Client: The target is a fluoroacetyl-CoA-specific thioesterase-like domain-containing protein from Bacillota, possibly just one domain of it. The site is a surface made mostly of strands, and the binder is a nanobody.

Target: MNMMNKYVDLEKVVEESGLASTMKSGSLAVLATPQLAAWMEETACACIGQANDLTVEPEEQEAMTSVGTKLNLDHLKASPLGATIKVRATLTKVDGRKMEFWCEAWQGNDLIGQASHTRVMVDAAKFVNKTYGFKQ

Starting nanobody: QVQLQESGGGLVQPGGSLRLSCAASGDISSVKRMGWYRQSPGKQRELVATIDNNGEIHHVYSVKGRFTISRENAKNAWYLQMNSLKPEDTGVYYCHATRRFFDTSWGQGTQVTVSS

Folding the sequences together gives this model.
């Protein structure tokens, strides 16, 4: 099965908690760029989950996760409170444990955001233990 | 603003080739990324390939090794060379440009039909 042709769409609604004024990423009551970035990462994670369900044993899936290492986001158009945003993450390249995504965000037919995004597959427990300085 | 015009679509047999062109006019000096998207009947518009000013490229995997995106700065033009075409490549192909300060443009689209 060709995992490189897979994408995931998630549908999101702009809520007060995701406004730039609320998140302190700007003064305007419009969708915050960091909220859009978080949605793109979430969608990329979902894309990985879908691919893993088809090709990876369940016990291996529990041991592995991905971490984001790069997100280069263009936030192209502002979106108001209550807008419905469709976020798509498309897996465009796999190089060992490194995965590249093209992320898009649409409000209706308007492309309101686009990003290149890199995630790396890691052992979840090992990664967290190393981050906190715990020995196992 | 930037105006975009696609050309080079058409009807081709499986295994054939087409070269799409996207000519840009207007305030093109600040274009920082161009992409080719396609829309098959009944489906959403989706990425095919994109290239930025540094030459960083992303493709969907299904076109890897078959399609090549390129830029010719002197002519303010971008190209999509499509080789080894398959019926699933059929759709309307749009070019999309991103400029600084959230200014974007779409072309009107060019039809590509791959059928025997």
């Amino acid at each position: 099965m060709n995992m490189m042709n897979k994408y995931v769409d998630l549908e999101k609604v702009v809520e007060e908690s995701g406004l730039a004024s609320t998140m302190k990423s700007g003064s305007l009551a419009v969708l915050a760029t960091p909220q859009l970035a978080a949605w793109m990462e979430e969608t990329a994670c979902a894309c990985i989950g879908q691919a893993n369900d088809l090709t990876v044993e369940p016990e291996e899936q529990e041991a592995m996760t991905s971490v984001g290492t790069k997100l280069n986001l263009d936030h192209l158009k502002a979106s108001p409170l209550g807008a419905t945003i469709k976020v798509r993450a498309t897996l465009t390249k796999v190089d060992g444990r490194k995965m590249e995504f093209w992320c898009e965000a649409w409000q209706g037919n308007d492309l309101i955001g686009q990003a290149s995004h890199t995630r790396v597959m890691v052992d979840a427990a090992k990664f967290v233990n190393k981050t906190y300085g715990f020995k196992q | 603003q930037v105006q975009l015009q696609e050309s080079g679509g058409g009807l081709v047999q499986p295994g054939g080739s087409l070269r799409l062109s996207c000519a840009a006019s207007g305030d093109i000096s600040s274009v920082k990324r161009m992409g080719w998207y396609r829309q098959s009947p009944g489906k959403q518009r989706e990425l095919v390939a994109t290239i930025d000013n540094n030459g960083e490229i992303h493709h969907v995997y299904s076109v890897k090794g078959r399609f090549t995106i390129s830029r010719e700065n002197a002519k303010n033009a971008w190209y999509l060379q499509m080789n080894s075409l398959k019926p699933e490549d059929t759709g309307v192909y749009y070019c999309h440009a991103t400029r600084r300060f959230f200014d974007t443009s779409w072309g009107q689209g060019t039809q590509v039909t791959v059928s025997s």

Consultant: All structures and outcomes here are computed, with binding judged from predicted interfaces rather than measured. Numbering runs sequentially along each chain, not by an antibody scheme. Mutations always refer to the binder, and each mutant is compared with the working design, the best so far.

Client: E56 in CDR2 has no steady contact with the target. Does E56I cost us anything in binding?

Consultant: Yes, predicted binding drops, and the mutant has no reliable pose. The contacts don't explain why, and we keep E56.

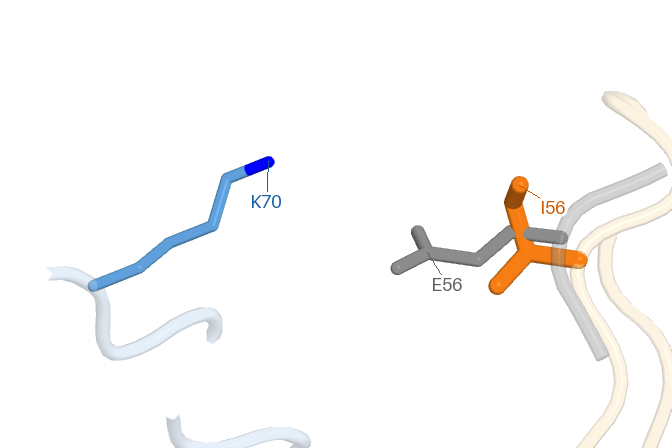
E56I near target K70, with the old side chain gray, the new one orange and target residues blue. Dashes in these pictures mark polar contacts in a single prediction; some don't hold up in repeat predictions, and the text doesn't count them.

Client: H58 in CDR2 lies against target W102 and S116, and the binder's F102 in CDR3 against target H75 and L76. Assess whether H58Y+F102E damages binding.

Consultant: It does; modelled binding suffers, and no convincing complex emerges. A bigger ring at 58 or a charge beside the target's leucine could be responsible. Neither is kept.

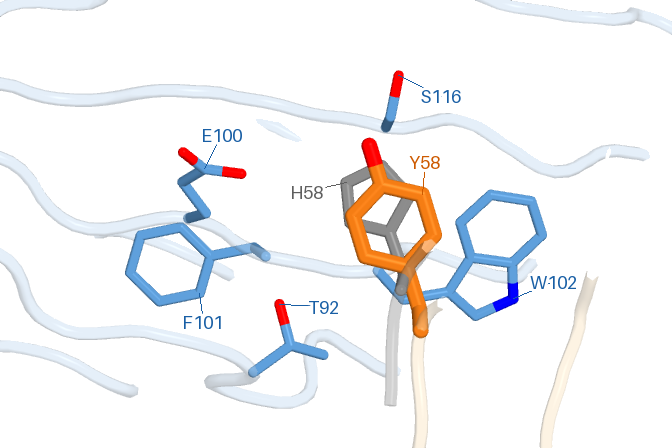
H58Y with target T92, E100, F101, W102 and S116.

Client: K32 in CDR1 forms a salt bridge with target D74. How does K32R alter recognition?

Consultant: Predicted recognition improves, and K32R joins the working design. The bridge remains, and arginine's broad guanidinium group may meet the carboxylate better than lysine's amine.

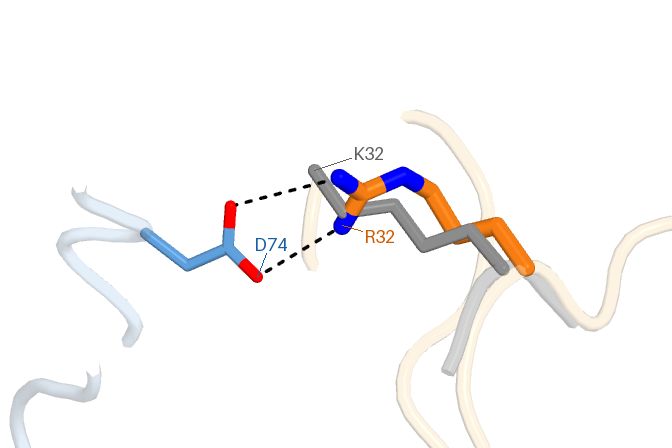
K32R with target D74.

Client: R32 now holds that bridge to target D74. Is there a cost to R32A?

Consultant: Yes, a large predicted loss, with no trustworthy pose. Alanine has neither the reach nor the charge, which suggests the bridge is an anchor. R32 stays.

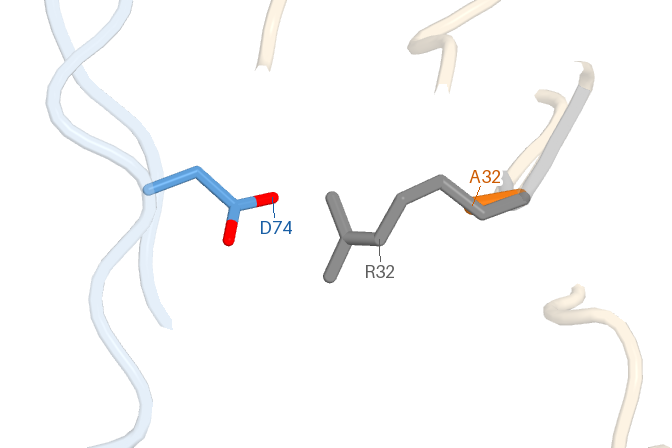
R32A with target D74.

Client: The binder's F102 now rests on target D74 and L76. Does F102L damage binding?

Consultant: It doesn't; predicted binding improves, and we adopt it. Leucine retains only the contact with target D74, so contacts don't explain the gain. Perhaps a smaller nonpolar side chain fits more easily.

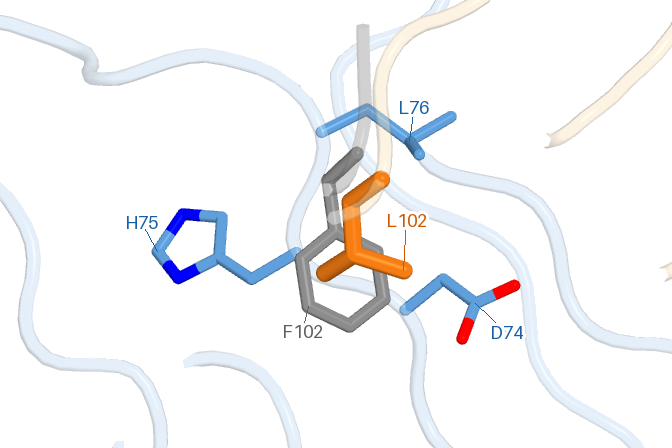
F102L with target D74, H75 and L76.

Client: R33 in CDR1 leans on target W102. H58 hydrogen-bonds to target T92 and touches T92, W102 and S116. How does R33Q+H58L alter recognition?

Consultant: It worsens sharply in the prediction, leaving the placement uncertain. The pair removes a positive charge and a hydrogen-bonding ring together, so this mutant can't apportion blame. We keep neither.

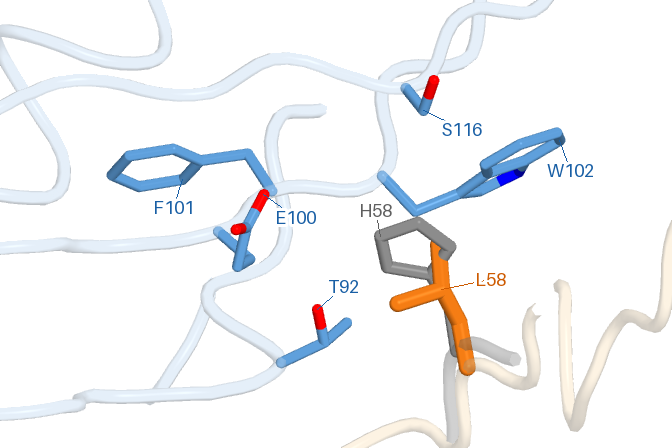
H58L laid onto the earlier design's pose, with target T92, E100, F101, W102 and S116.

Client: E56 just grazes target K70 and S116, while the binder's L102 touches target D74. Does E56A+L102G cost us anything?

Consultant: Yes, much of the predicted binding, and no dependable pose remains. Glycine may loosen CDR3, but replacing E56 has already hurt on its own. Both are discarded.

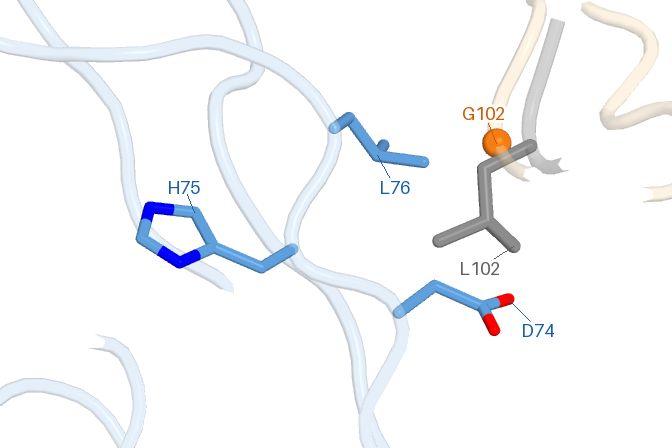
L102G with target D74, H75 and L76.

Client: T50 in CDR2 sits against target W102, and the binder's L102 against target D74. Assess whether T50S+L102D damages binding.

Consultant: It does; computed binding suffers badly, with no credible docking. An aspartate beside target D74 could be repelled, though serine's share is unknown. The working design stands.

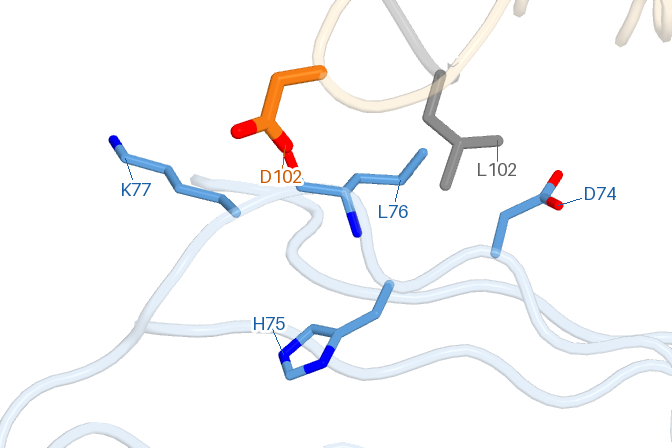
L102D laid onto the earlier design's pose, with target D74, H75, L76 and K77.

Client: E56 only brushes target K70 and S116. How does E56S alone alter recognition?

Consultant: Predicted recognition is far worse, and serine makes no steady contact. Since both nonpolar and polar replacements lose, glutamate's charge may matter, perhaps through attraction to target K70. E56 stays.

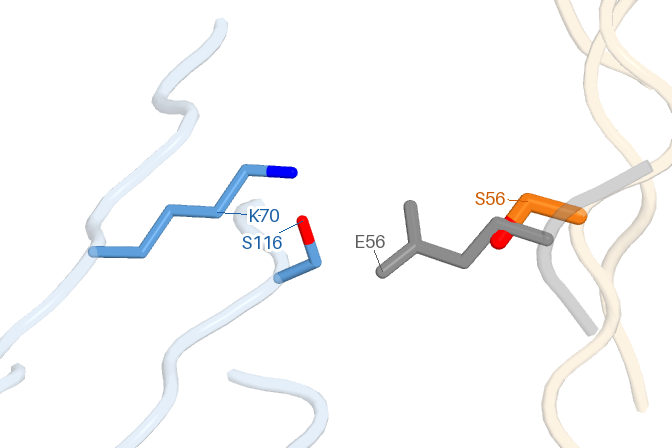
E56S with target K70 and S116.

Client: T98 in CDR3 hydrogen-bonds to target Q114. Do we lose anything with T98S?

Consultant: Yes, modelled binding falls. Serine keeps the bond, while in the binder's framework Y61 gains contact with target N5 and V60 leaves target T90. Threonine's methyl may help hold the binder in position, so we retain it.

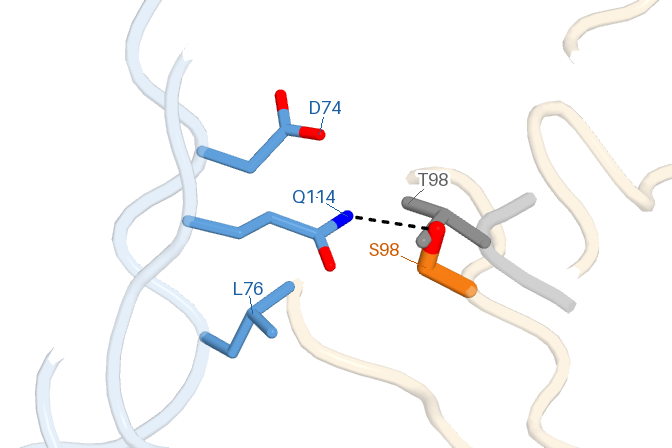
T98S with target D74, L76 and Q114.

Client: H58 bonds to target T92 and also touches target W102 and S116. Does H58L by itself damage binding?

Consultant: It does; predicted binding suffers, and we pass on it. Leucine still touches target T92 and W102 but loses the hydrogen bond and S116. The binder's Y61 picks up target M4 and N5, and V60 loses target T90. Nonpolar packing alone seems insufficient. The steeper fall with R33Q+H58L suggests R33 matters too.

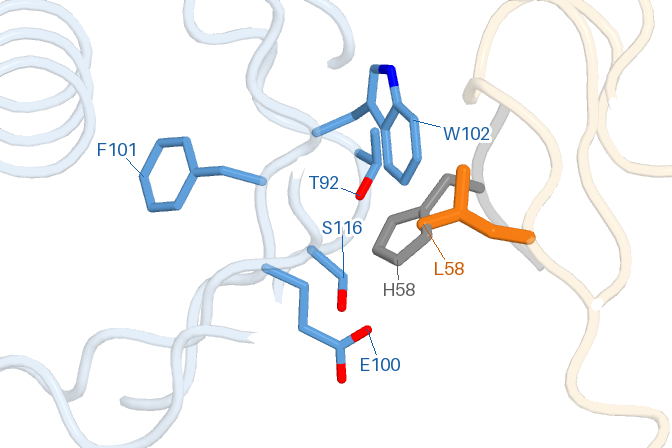
H58L with target T92, E100, F101, W102 and S116.

Client: How does H58R, replacing that same ring between target T92, W102 and S116, alter recognition?

Consultant: It is predicted to worsen greatly, with no well-defined complex. Arginine can donate hydrogen bonds, but its length and charge may not suit a spot that fits a compact ring. H58 stays.

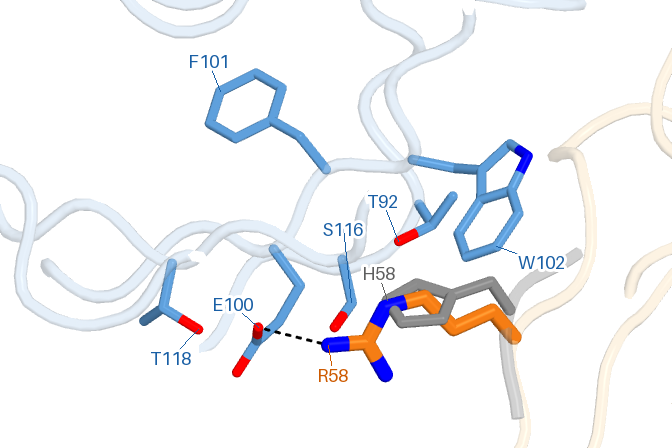
H58R with target T92, E100, F101, W102, S116 and T118.

Client: T50 contacts target W102, and the binder's L102 contacts target D74. Does T50G+L102A cost us binding?

Consultant: No, it brings a large predicted gain and becomes the working design. G50 scarcely reaches target W102, and the binder's A102 rests on target L76. R33 gains a salt bridge with target D74, a hydrogen bond to the target's N72 backbone and contact with target Q114. The binder's Y37 and R45 leave target W106, and H58 leaves target S116. Less bulk may let the binder settle differently, but neither mutation can be credited alone.

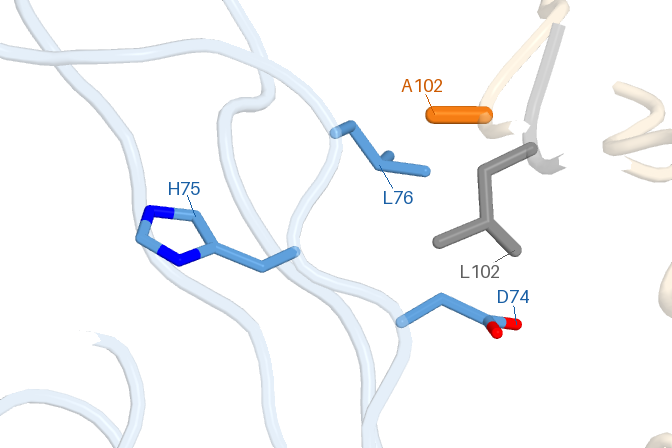
L102A with target D74, H75 and L76.

Client: I51 in CDR2 hardly meets target W102, while H58 touches it and bonds to target T92. Assess whether I51V+H58Q damages binding.

Consultant: It does, heavily, in the model, so neither is kept. V51 has no steady contact, and Q58 retains the packing without the hydrogen bond. The binder's Y37 trades a hydrogen bond to target W102 for contact with target W106, and Y61 leaves target L91 and T92. Losing histidine is a plausible cause, though I51V may contribute.

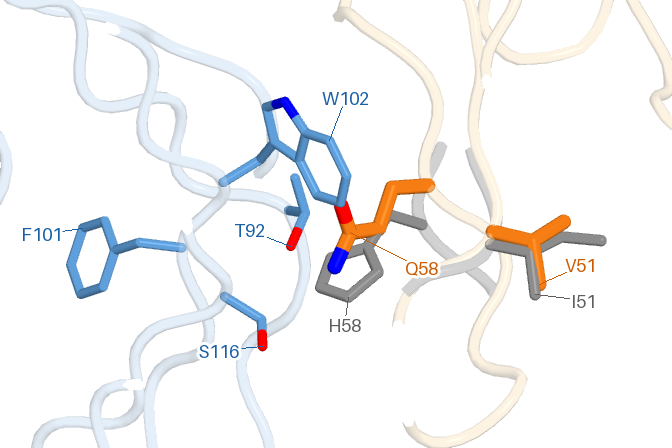
I51V+H58Q with target T92, F101, W102 and S116.

Client: G50 makes only glancing contact with target W102. How does G50Y alter recognition?

Consultant: Predicted recognition worsens greatly. Tyrosine does pack against the tryptophan, but R33 loses target Q114 and A115, and the binder's D52 loses target S116. The ring probably wedges the surfaces apart, so G50 stays.

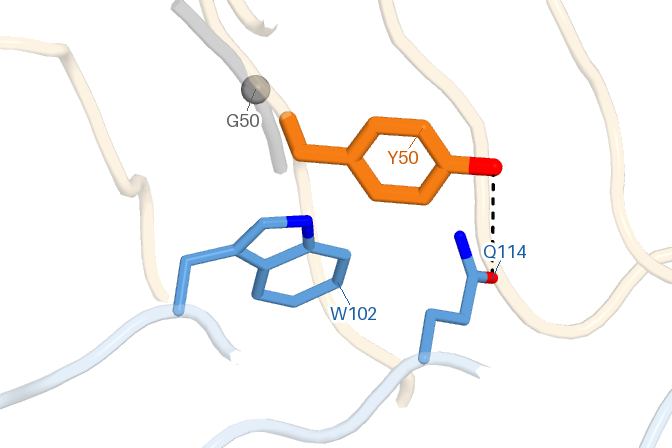
G50Y with target W102 and Q114.

Client: R33 bridges to target D74, bonds to the target's N72 backbone and lies along target W102, Q114 and A115. Does R33L cost us anything?

Consultant: Yes, the predicted loss is large. Leucine keeps only target Q114. The binder also loses E46's salt bridge to target R88, T98's bond to target Q114 and A102's contact with target L76. Arginine's polar tip appears to steady the whole interface, and we keep it.

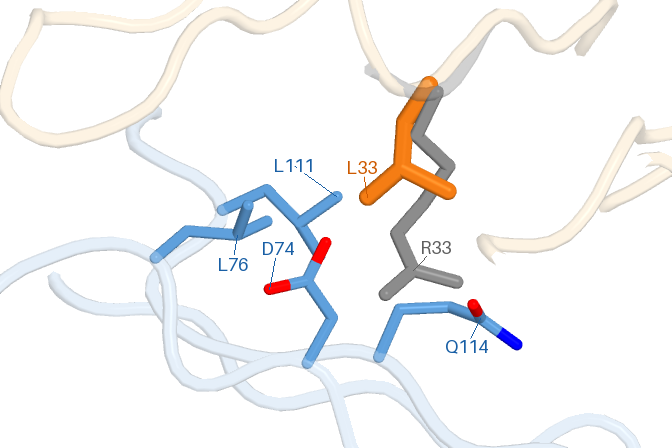
R33L, the old binder laid onto the new pose, with target D74, L76, L111 and Q114.

Client: The binder's T104 in CDR3 touches target L76. Does T104H damage binding?

Consultant: It doesn't; predicted binding is about the same. Histidine touches the same leucine, suggesting some tolerance here. With no clear gain, threonine stays.

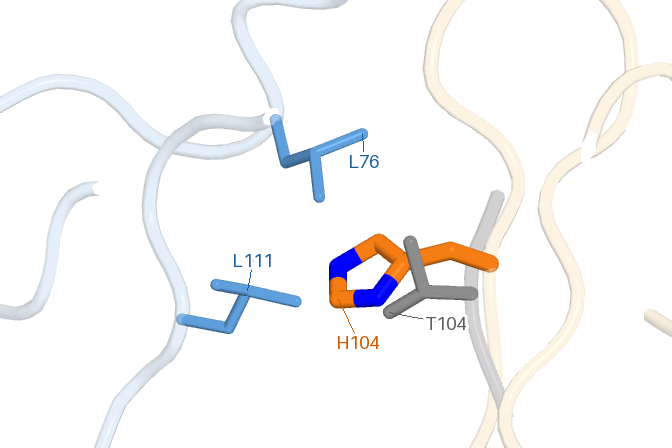
T104H with target L76 and L111.

Client: Which design comes out best overall?

Consultant: The one carrying K32R+T50G+F102A. Its predicted binding is far better than the starting nanobody's, and its modelled interface is confident.

Final nanobody: QVQLQESGGGLVQPGGSLRLSCAASGDISSVRRMGWYRQSPGKQRELVAGIDNNGEIHHVYSVKGRFTISRENAKNAWYLQMNSLKPEDTGVYYCHATRRFADTSWGQGTQVTVSS

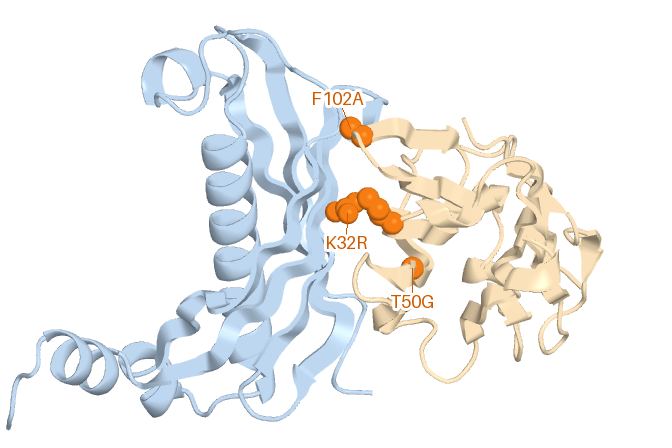
The whole final complex, target pale blue and binder pale orange, with side chains that differ from the start as orange spheres.

Client: What does this target want from a binder?

Consultant: The predictions favor arginines at binder positions 32 and 33, both pairing with target D74, with R33 also reaching the target's N72 backbone. They favor histidine at 58, bonding to target T92 beside target W102, threonine at 98 for target Q114, and glutamate at 56 despite its sparse contacts. The framework contributes too: binder Y37 and L47 meet target W102, and Q44 and E46 meet target K86 and R88, though these were never varied.

Small side chains at binder positions 50 and 102, glycine and alanine together, fare best, while binder position 104 accepts threonine or histidine. The predictions argue against removing either positive charge in CDR1, replacing E56 or H58, and putting a bulky ring at 50. Acidic residues or glycine at binder position 102 also look unfavorable, though they appeared only alongside other mutations.